# Replacements in a minibinder against a clostridial ASCH domain protein

The target was an ASCH domain protein from Clostridia.

Target sequence: MLHEMSLFSGPFEQIKSGGKTIEVRLNDSKRQKVHPGDVIRFFKLPERREILLVRVVGRCEFASFAELYATAPPAAFGGTSAEQLLAETYEIYTPEQERQYGALGLQITLLPPA

Starting binder sequence: MKYEALIEEIAARLKKRNKARKKKAKTPAEKERLRLIIWAAAEEEADEKGLDPGDPEFQAVLEKITDRVMQ

A model of the two together, with the target as the first chain:
Amino acid sequence: MLHEMSLFSGPFEQIKSGGKTIEVRLNDSKRQKVHPGDVIRFFKLPERREILLVRVVGRCEFASFAELYATAPPAAFGGTSAEQLLAETYEIYTPEQERQYGALGLQITLLPPA
Amino acid sequence: MKYEALIEEIAARLKKRNKARKKKAKTPAEKERLRLIIWAAAEEEADEKGLDPGDPEFQAVLEKITDRVMQ
């Protein structure tokens, strides 16, 4: 299955370089359809012209983003600390969304360009 | 026109949510970062409402939401 998502330029480049191996999202209805073995096409924000292809190799759900960020070194998420990662996450998602859906960690591996 | 109600709903919600951030963002770099945050949040909101990323209006809808929030 192919899924399409957007990324800020920083996380995009960190996946491209191999530093970021875990993508973090709200576990909303669309993300609940993402399973191990699926492919994600990431578009680089804001222009959405440059793309990356990744394969999902693992999937973990958590009640909170704090629990998720405690599972691996910050670098795996593309960050420098859990505190920085949480602050950036809450710029996009609200605590209400977190309570409703929960947090999702997707372990990913980079694929060659199509 | 087709997405006007969706744009208005999401923009109003994000404008309220980002009011303090808009007030604090003074430099062009700070405003550009805020614009990207709003874009990402708008994409998640539109996705929850069923806007298909493959819709030819997808990018234009997100641009309109983001512009309206930044005003």

All structures and changes in binding described here were computed by a model that assessed predicted interfaces, and none was measured.

## Helix 2 and neighbouring positions

The starting binder served as the template for L36F, which replaced a leucine resting on target F8 and P46. The mutant was classified as affinity-reducing in the prediction. It could not be placed reliably on the target, so no contacts explained the loss.

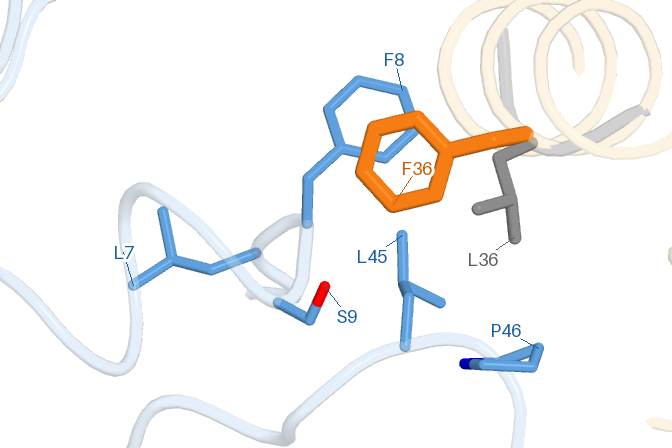
L36F near target F8, L45 and P46, with the variant overlaid on the earlier pose (old side chain gray, new one orange, target residues blue). The close-ups each come from a single predicted structure, whose polar contacts are dashed; a bond that most other predictions lack is treated as absent in the text.

L36Y/E44D/D47E altered the same leucine and two binder acids near target D28: E44, which paired with target R25 and R31 and touched Y93, and D47, which paired with target K30 and R31. According to the structural model, binding was essentially unaffected, and the template was kept. Y36 retained the leucine's partners, and both acids found basic residues in a shifted pose. New hydrogen bonds from binder R21 to the target backbone may have offset contacts lost by binder W39 and A40.

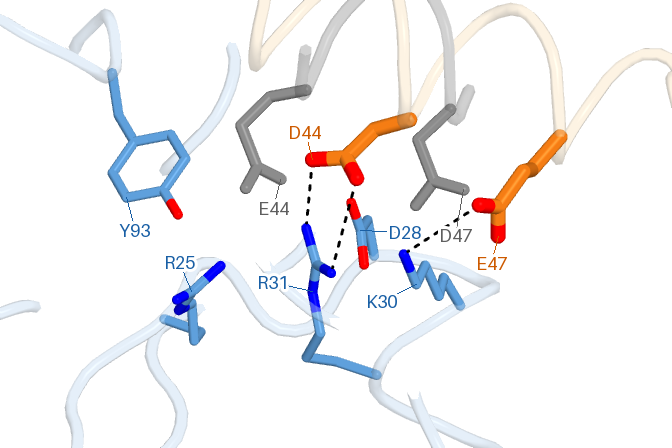
E44D and D47E with target R25, D28, K30, R31 and Y93.

R21Q/I37D/D47E changed that same aspartate and two binder residues lying against target E91. With these replacements, the binder was predicted to hold the target less firmly. No dependable pose emerged. Removing a positive charge and adding a negative one beside E91 plausibly created repulsion.

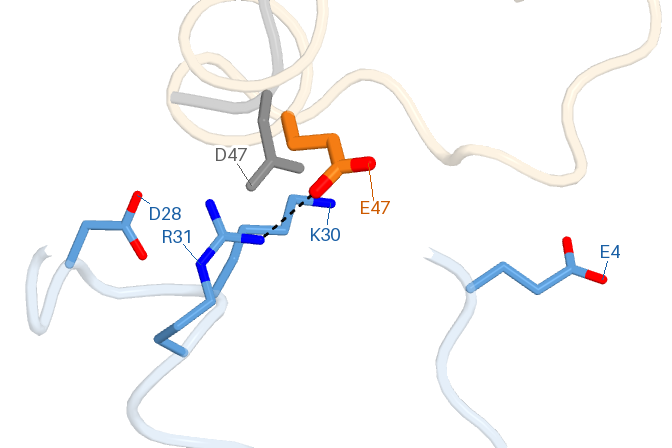
D47E with target D28, K30 and R31.

P53E replaced a binder loop proline that only grazed target E4 and K30. For this variant, the computed strength of binding grew greatly, and it became the template. E53 formed a salt bridge with target K30, probably supplying a charge partner that proline could not. Binder E48 also gained a hydrogen bond to target Q97, while binder E44 traded its salt bridges for packing on target L26 and D28, and binder E43 lost its hydrogen bond to target S6.

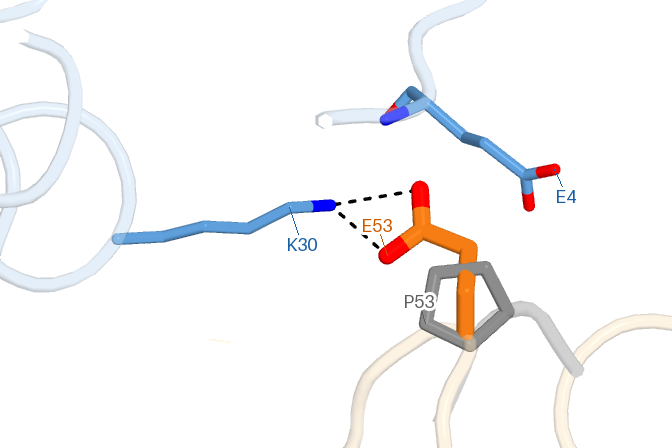
P53E with target E4 and K30.

A40L enlarged an alanine seated against target F8 and I92. The predicted classification was affinity-reducing. Leucine additionally reached target S6 and L45, but binder E48 lost its hydrogen bond to target Q97. The extra bulk may have kept the helix from settling closely.

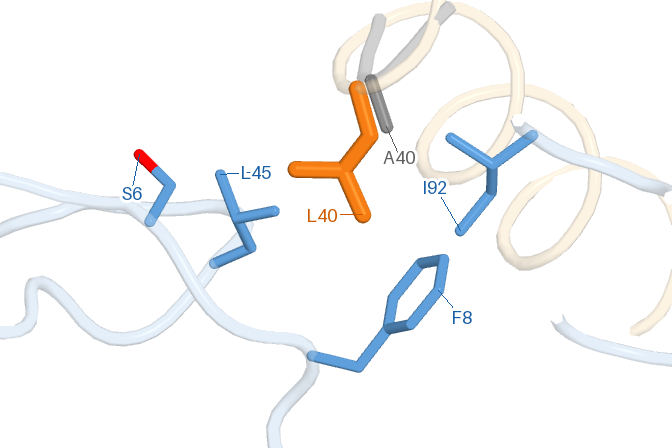
A40L with target S6, F8, L45 and I92.

## Helix 1 and the flanks of the helix 2 face

R17Q/W39R/E53H replaced the binder residues contacting target T94, L45 and K30, respectively. The model indicated sharply decreased binding. Q17 scarcely reached the target, R39 had no stable partner, and H53 hydrogen-bonded to target R48 in a shifted pose. Losing both the tryptophan's packing and the loop salt bridge probably contributed.

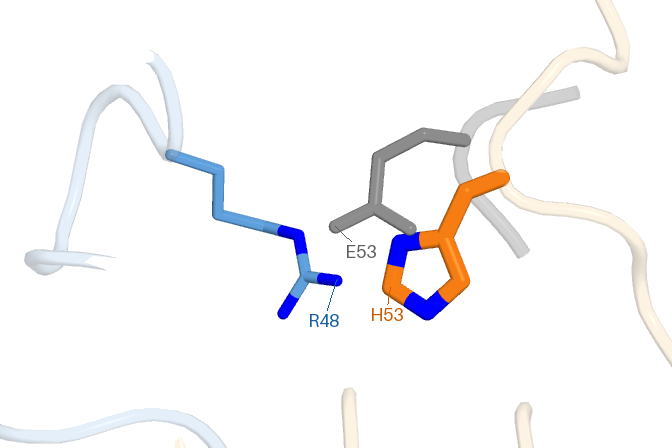
E53H with target R48, the old binder overlaid on the new pose.

In R17T/A40F/E48Q, the original residues touched target T94, the F8/I92 pair and Q97, respectively. The modelled binder held the target much less firmly. T17 hardly met T94, F40 spread onto target S6, R25 and L45, and Q48 turned toward target D28, S29 and K30. The pose moved and binder E44 lost its packing, consistent with crowding at position 40, although that replacement was not isolated.

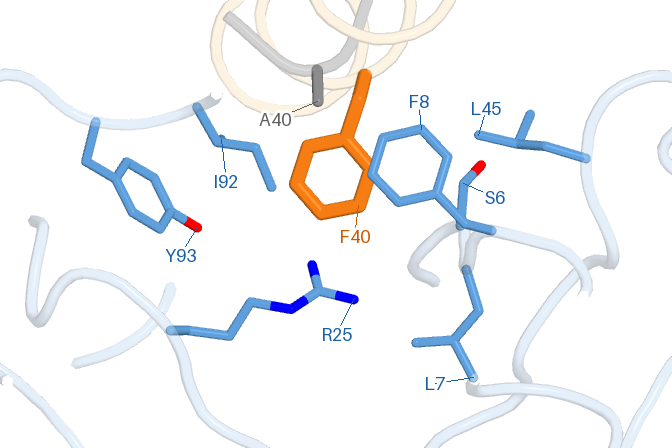
A40F with target S6, F8, R25, L45 and I92.

R17T/A41L/E44N again changed the arginine on target T94, along with an alanine just reaching target I92 and the glutamate lying on target L26, D28 and Y93. Predicted binding strength shrank steeply. The complex had no reliable pose, leaving the cause unresolved.

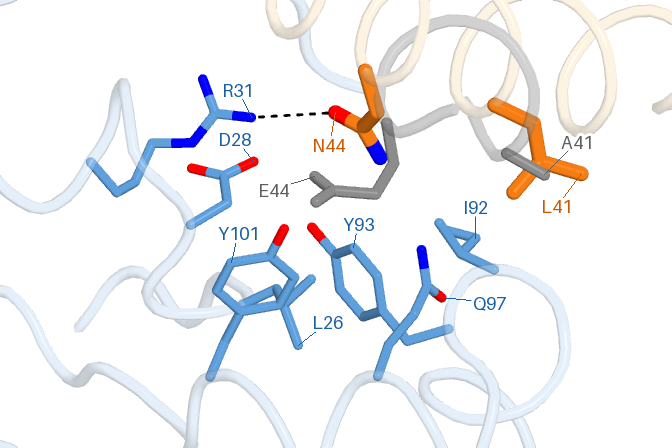
E44N and A41L with target L26, D28, I92 and Y93.

R21D/E44F/E45D replaced that glutamate, the arginine on target E91, and a second glutamate marginally touching target Q97. The mutant was computed to be strongly affinity-reducing. Its placement was uncertain, but an aspartate facing E91 and an aromatic ring beside D28 could both have been unfavorable.

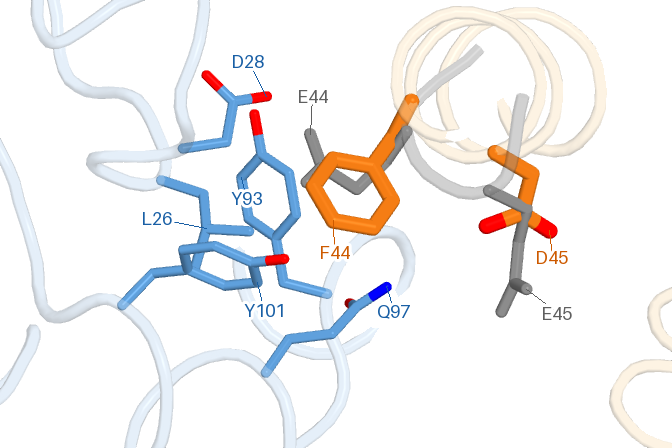
E44F and E45D with target L26, D28, Y93 and Q97.

A41Q/D47I/Q59N changed the alanine near target I92, the aspartate lying on target K30 close to D28, and a helix 3 glutamine on target R48. According to the model, binding increased, and this design became the template. Q41 packed on I92 and hydrogen-bonded to the backbone of target E91, I47 kept the K30 contact, and N59 only brushed R48. Binder R17 moved from target T94 to a hydrogen bond with the I92 backbone, and binder E43 paired with target R31. Added hydrogen bonds and relief of repulsion from D28 were both plausible contributors.

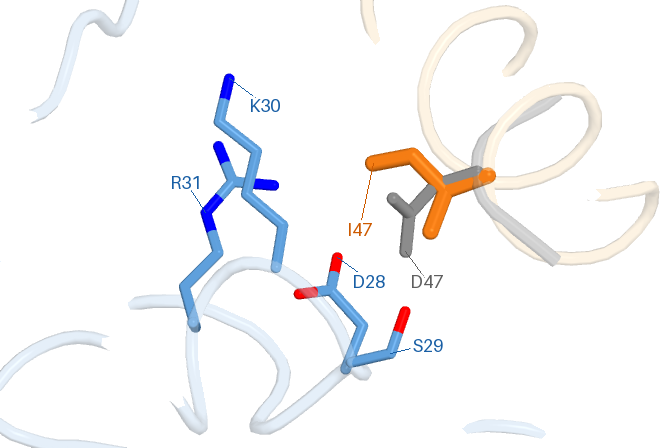
D47I with target D28, S29, K30 and R31.

## Outer positions and the start of helix 2

E9K reversed the charge of a helix 1 residue with no lasting target contact. The binder was expected to hold the target about as firmly, and the template was unchanged. K9 likewise had no partner, presumably being too distant for its charge to matter.

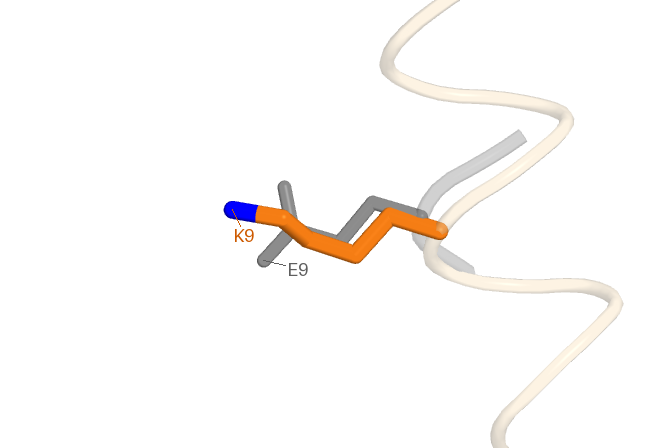
E9K, with no target residue close enough to be drawn.

E30G removed a helix 2 side chain that also lacked a steady partner. The strength of binding persisted in the prediction, and the replacement was not adopted. G30 made no contact either, and the loss of packing between binder I37 and target F8 apparently cost little.

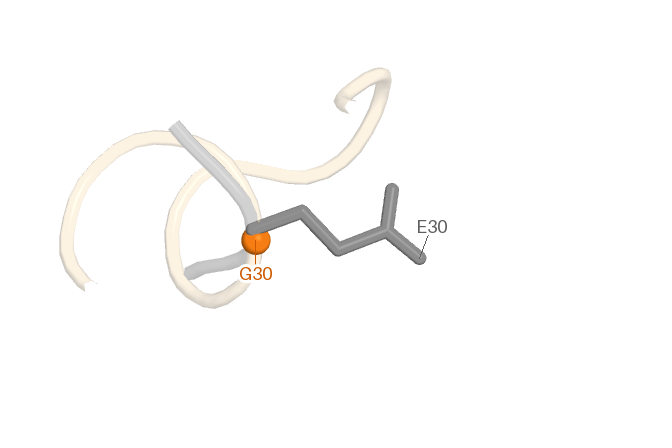
E30G, with no target residue close enough to be drawn.

K23A/E32R/L36Q replaced a lysine without stable contacts, a glutamate skimming target P46, and the leucine on target F8, L45 and P46. The design was classified as affinity-enhancing by the model and became the template. A23 stayed out of contact, while R32 lay on P46 and formed a salt bridge with target E47. Q36 preserved the leucine's packing and added a hydrogen bond to the backbone of target S9. Either polar interaction may have helped, as may new packing by binder R21, R35 and W39.

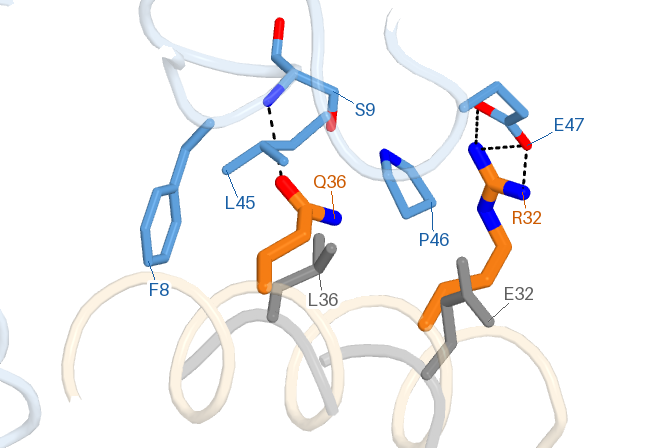
L36Q and E32R with target F8, S9, L45, P46 and E47.

## Contacts around target E91 and P46

R21E reversed the charge of the binder arginine resting on target E91. The structural model showed decreased binding. E21 had no steady contact, and binder R32 and R35 lost their hold on the target's P46 loop. Repulsion from E91 was a likely cause, in keeping with the earlier design containing R21D.

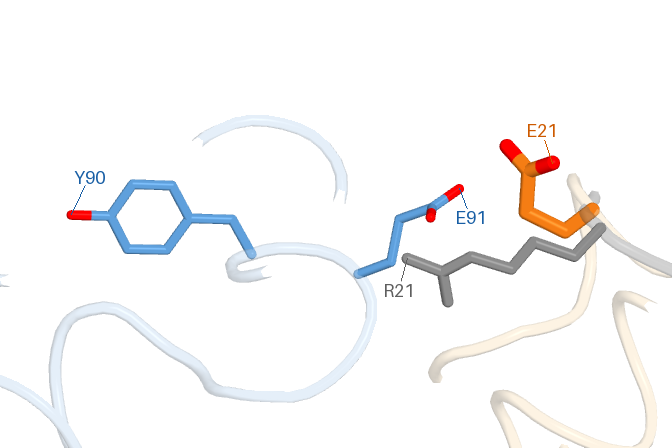
R21E with target Y90 and E91.

R32Y/I47V/E48R changed the binder residues engaging target P46 and E47, K30, and Q97, respectively. With them, the predicted hold on the target was far weaker. Y32 and V47 still packed on P46 and K30, but R48 of the binder only grazed target Y101. The missing E47 salt bridge and Q97 hydrogen bond probably mattered.

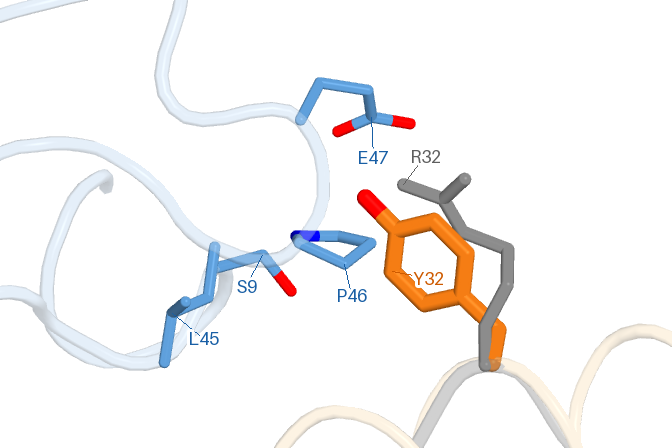
R32Y with target P46 and E47.

R17M/R35I/I37M replaced the arginine bonded to the target I92 backbone, the arginine on target P46, and the isoleucine on target F8 and E91. Computed binding strength shrank markedly. M37 kept both partners, I35 nearly left P46, and M17 made no stable contact. Methionine's inability to donate the arginine's hydrogen bond may have been part of the reason.

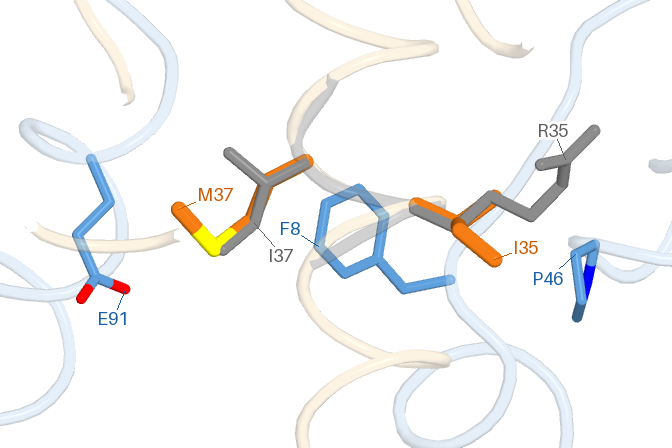
I37M and R35I with target F8, P46 and E91.

R35L changed only the binder arginine on target P46. The mutant was predicted to be affinity-neutral, and the template was retained. Leucine also packed on P46, suggesting that this contact needed a carbon surface more than a charge.

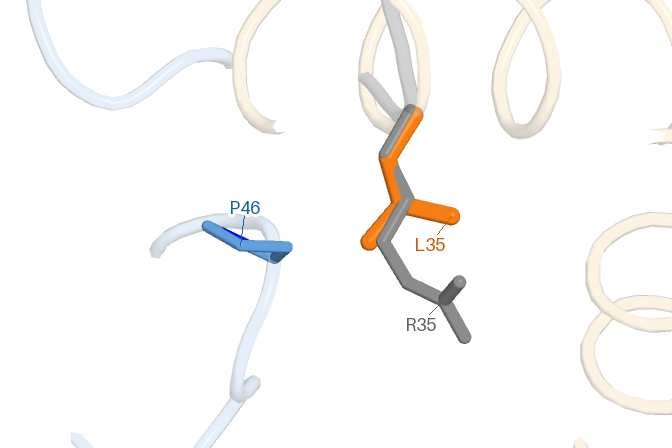
R35L with target P46.

R17N/W39Y/E44N altered the arginine at the target I92 backbone, the tryptophan on target S6, L45 and R48, and the glutamate that touched target L26, D28 and Y93 and paired with R31. According to the model, binding decreased. Y39 kept the tryptophan's partners, whereas N17 lost contact. N44 stayed on Y93 and hydrogen-bonded to the I92 backbone but gave up the R31 salt bridge. The losses at positions 17 and 44 likely outweighed that gain.

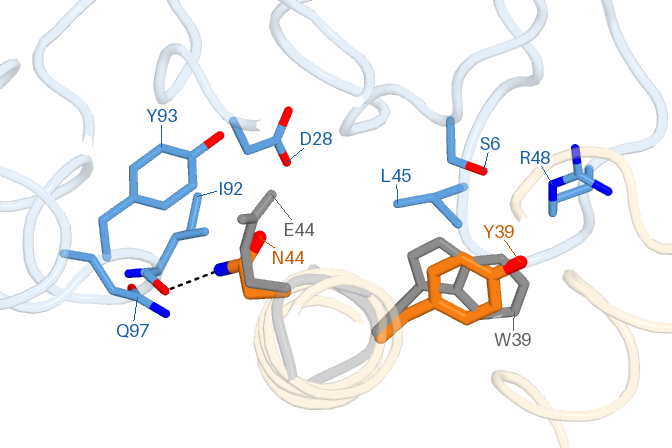
E44N and W39Y with target S6, D28, L45, R48, I92 and Y93.

## The interface as a whole

The best design carried K23A/E32R/L36Q/A41Q/D47I/P53E/Q59N. Its interface was modelled with confidence, and it was predicted to bind far better than the starting binder.

Final binder sequence: MKYEALIEEIAARLKKRNKARKAKAKTPAEKRRLRQIIWAQAEEEAIEKGLDEGDPEFNAVLEKITDRVMQ

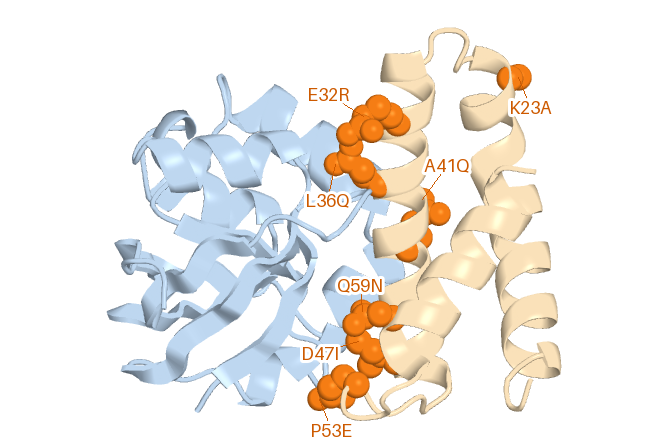
The final complex, with the target pale blue, the binder pale orange and side chains differing from the start as orange spheres.

The predictions favored a helix lying closely over target F8, L45 and I92, with a small residue at binder position 40, an aromatic at 39 and a nonpolar chain at 37. Glutamines at 36 and 41 combined packing with hydrogen bonds to the target backbone, though neither was tested alone. Position 35 accepted arginine or leucine against target P46.

Around this core, the model favored complementary charges. Binder E53, the clearest single gain, faced target K30 and finally paired with K33, while binder E43 and E44 engaged target R31. Binder R21, R32 and R33 met the target's acidic E91, E47 and E88. The best design also had an uncharged residue at 47 near target D28, and retained R17 and E48 as hydrogen-bond partners for the target I92 backbone and Q97.

The predictions argued against bulk at 40, an acid at 21 and phenylalanine alone at 36. Every design that replaced R17 or E48, or removed the acid at 44, was also predicted to bind more weakly, although always alongside other replacements.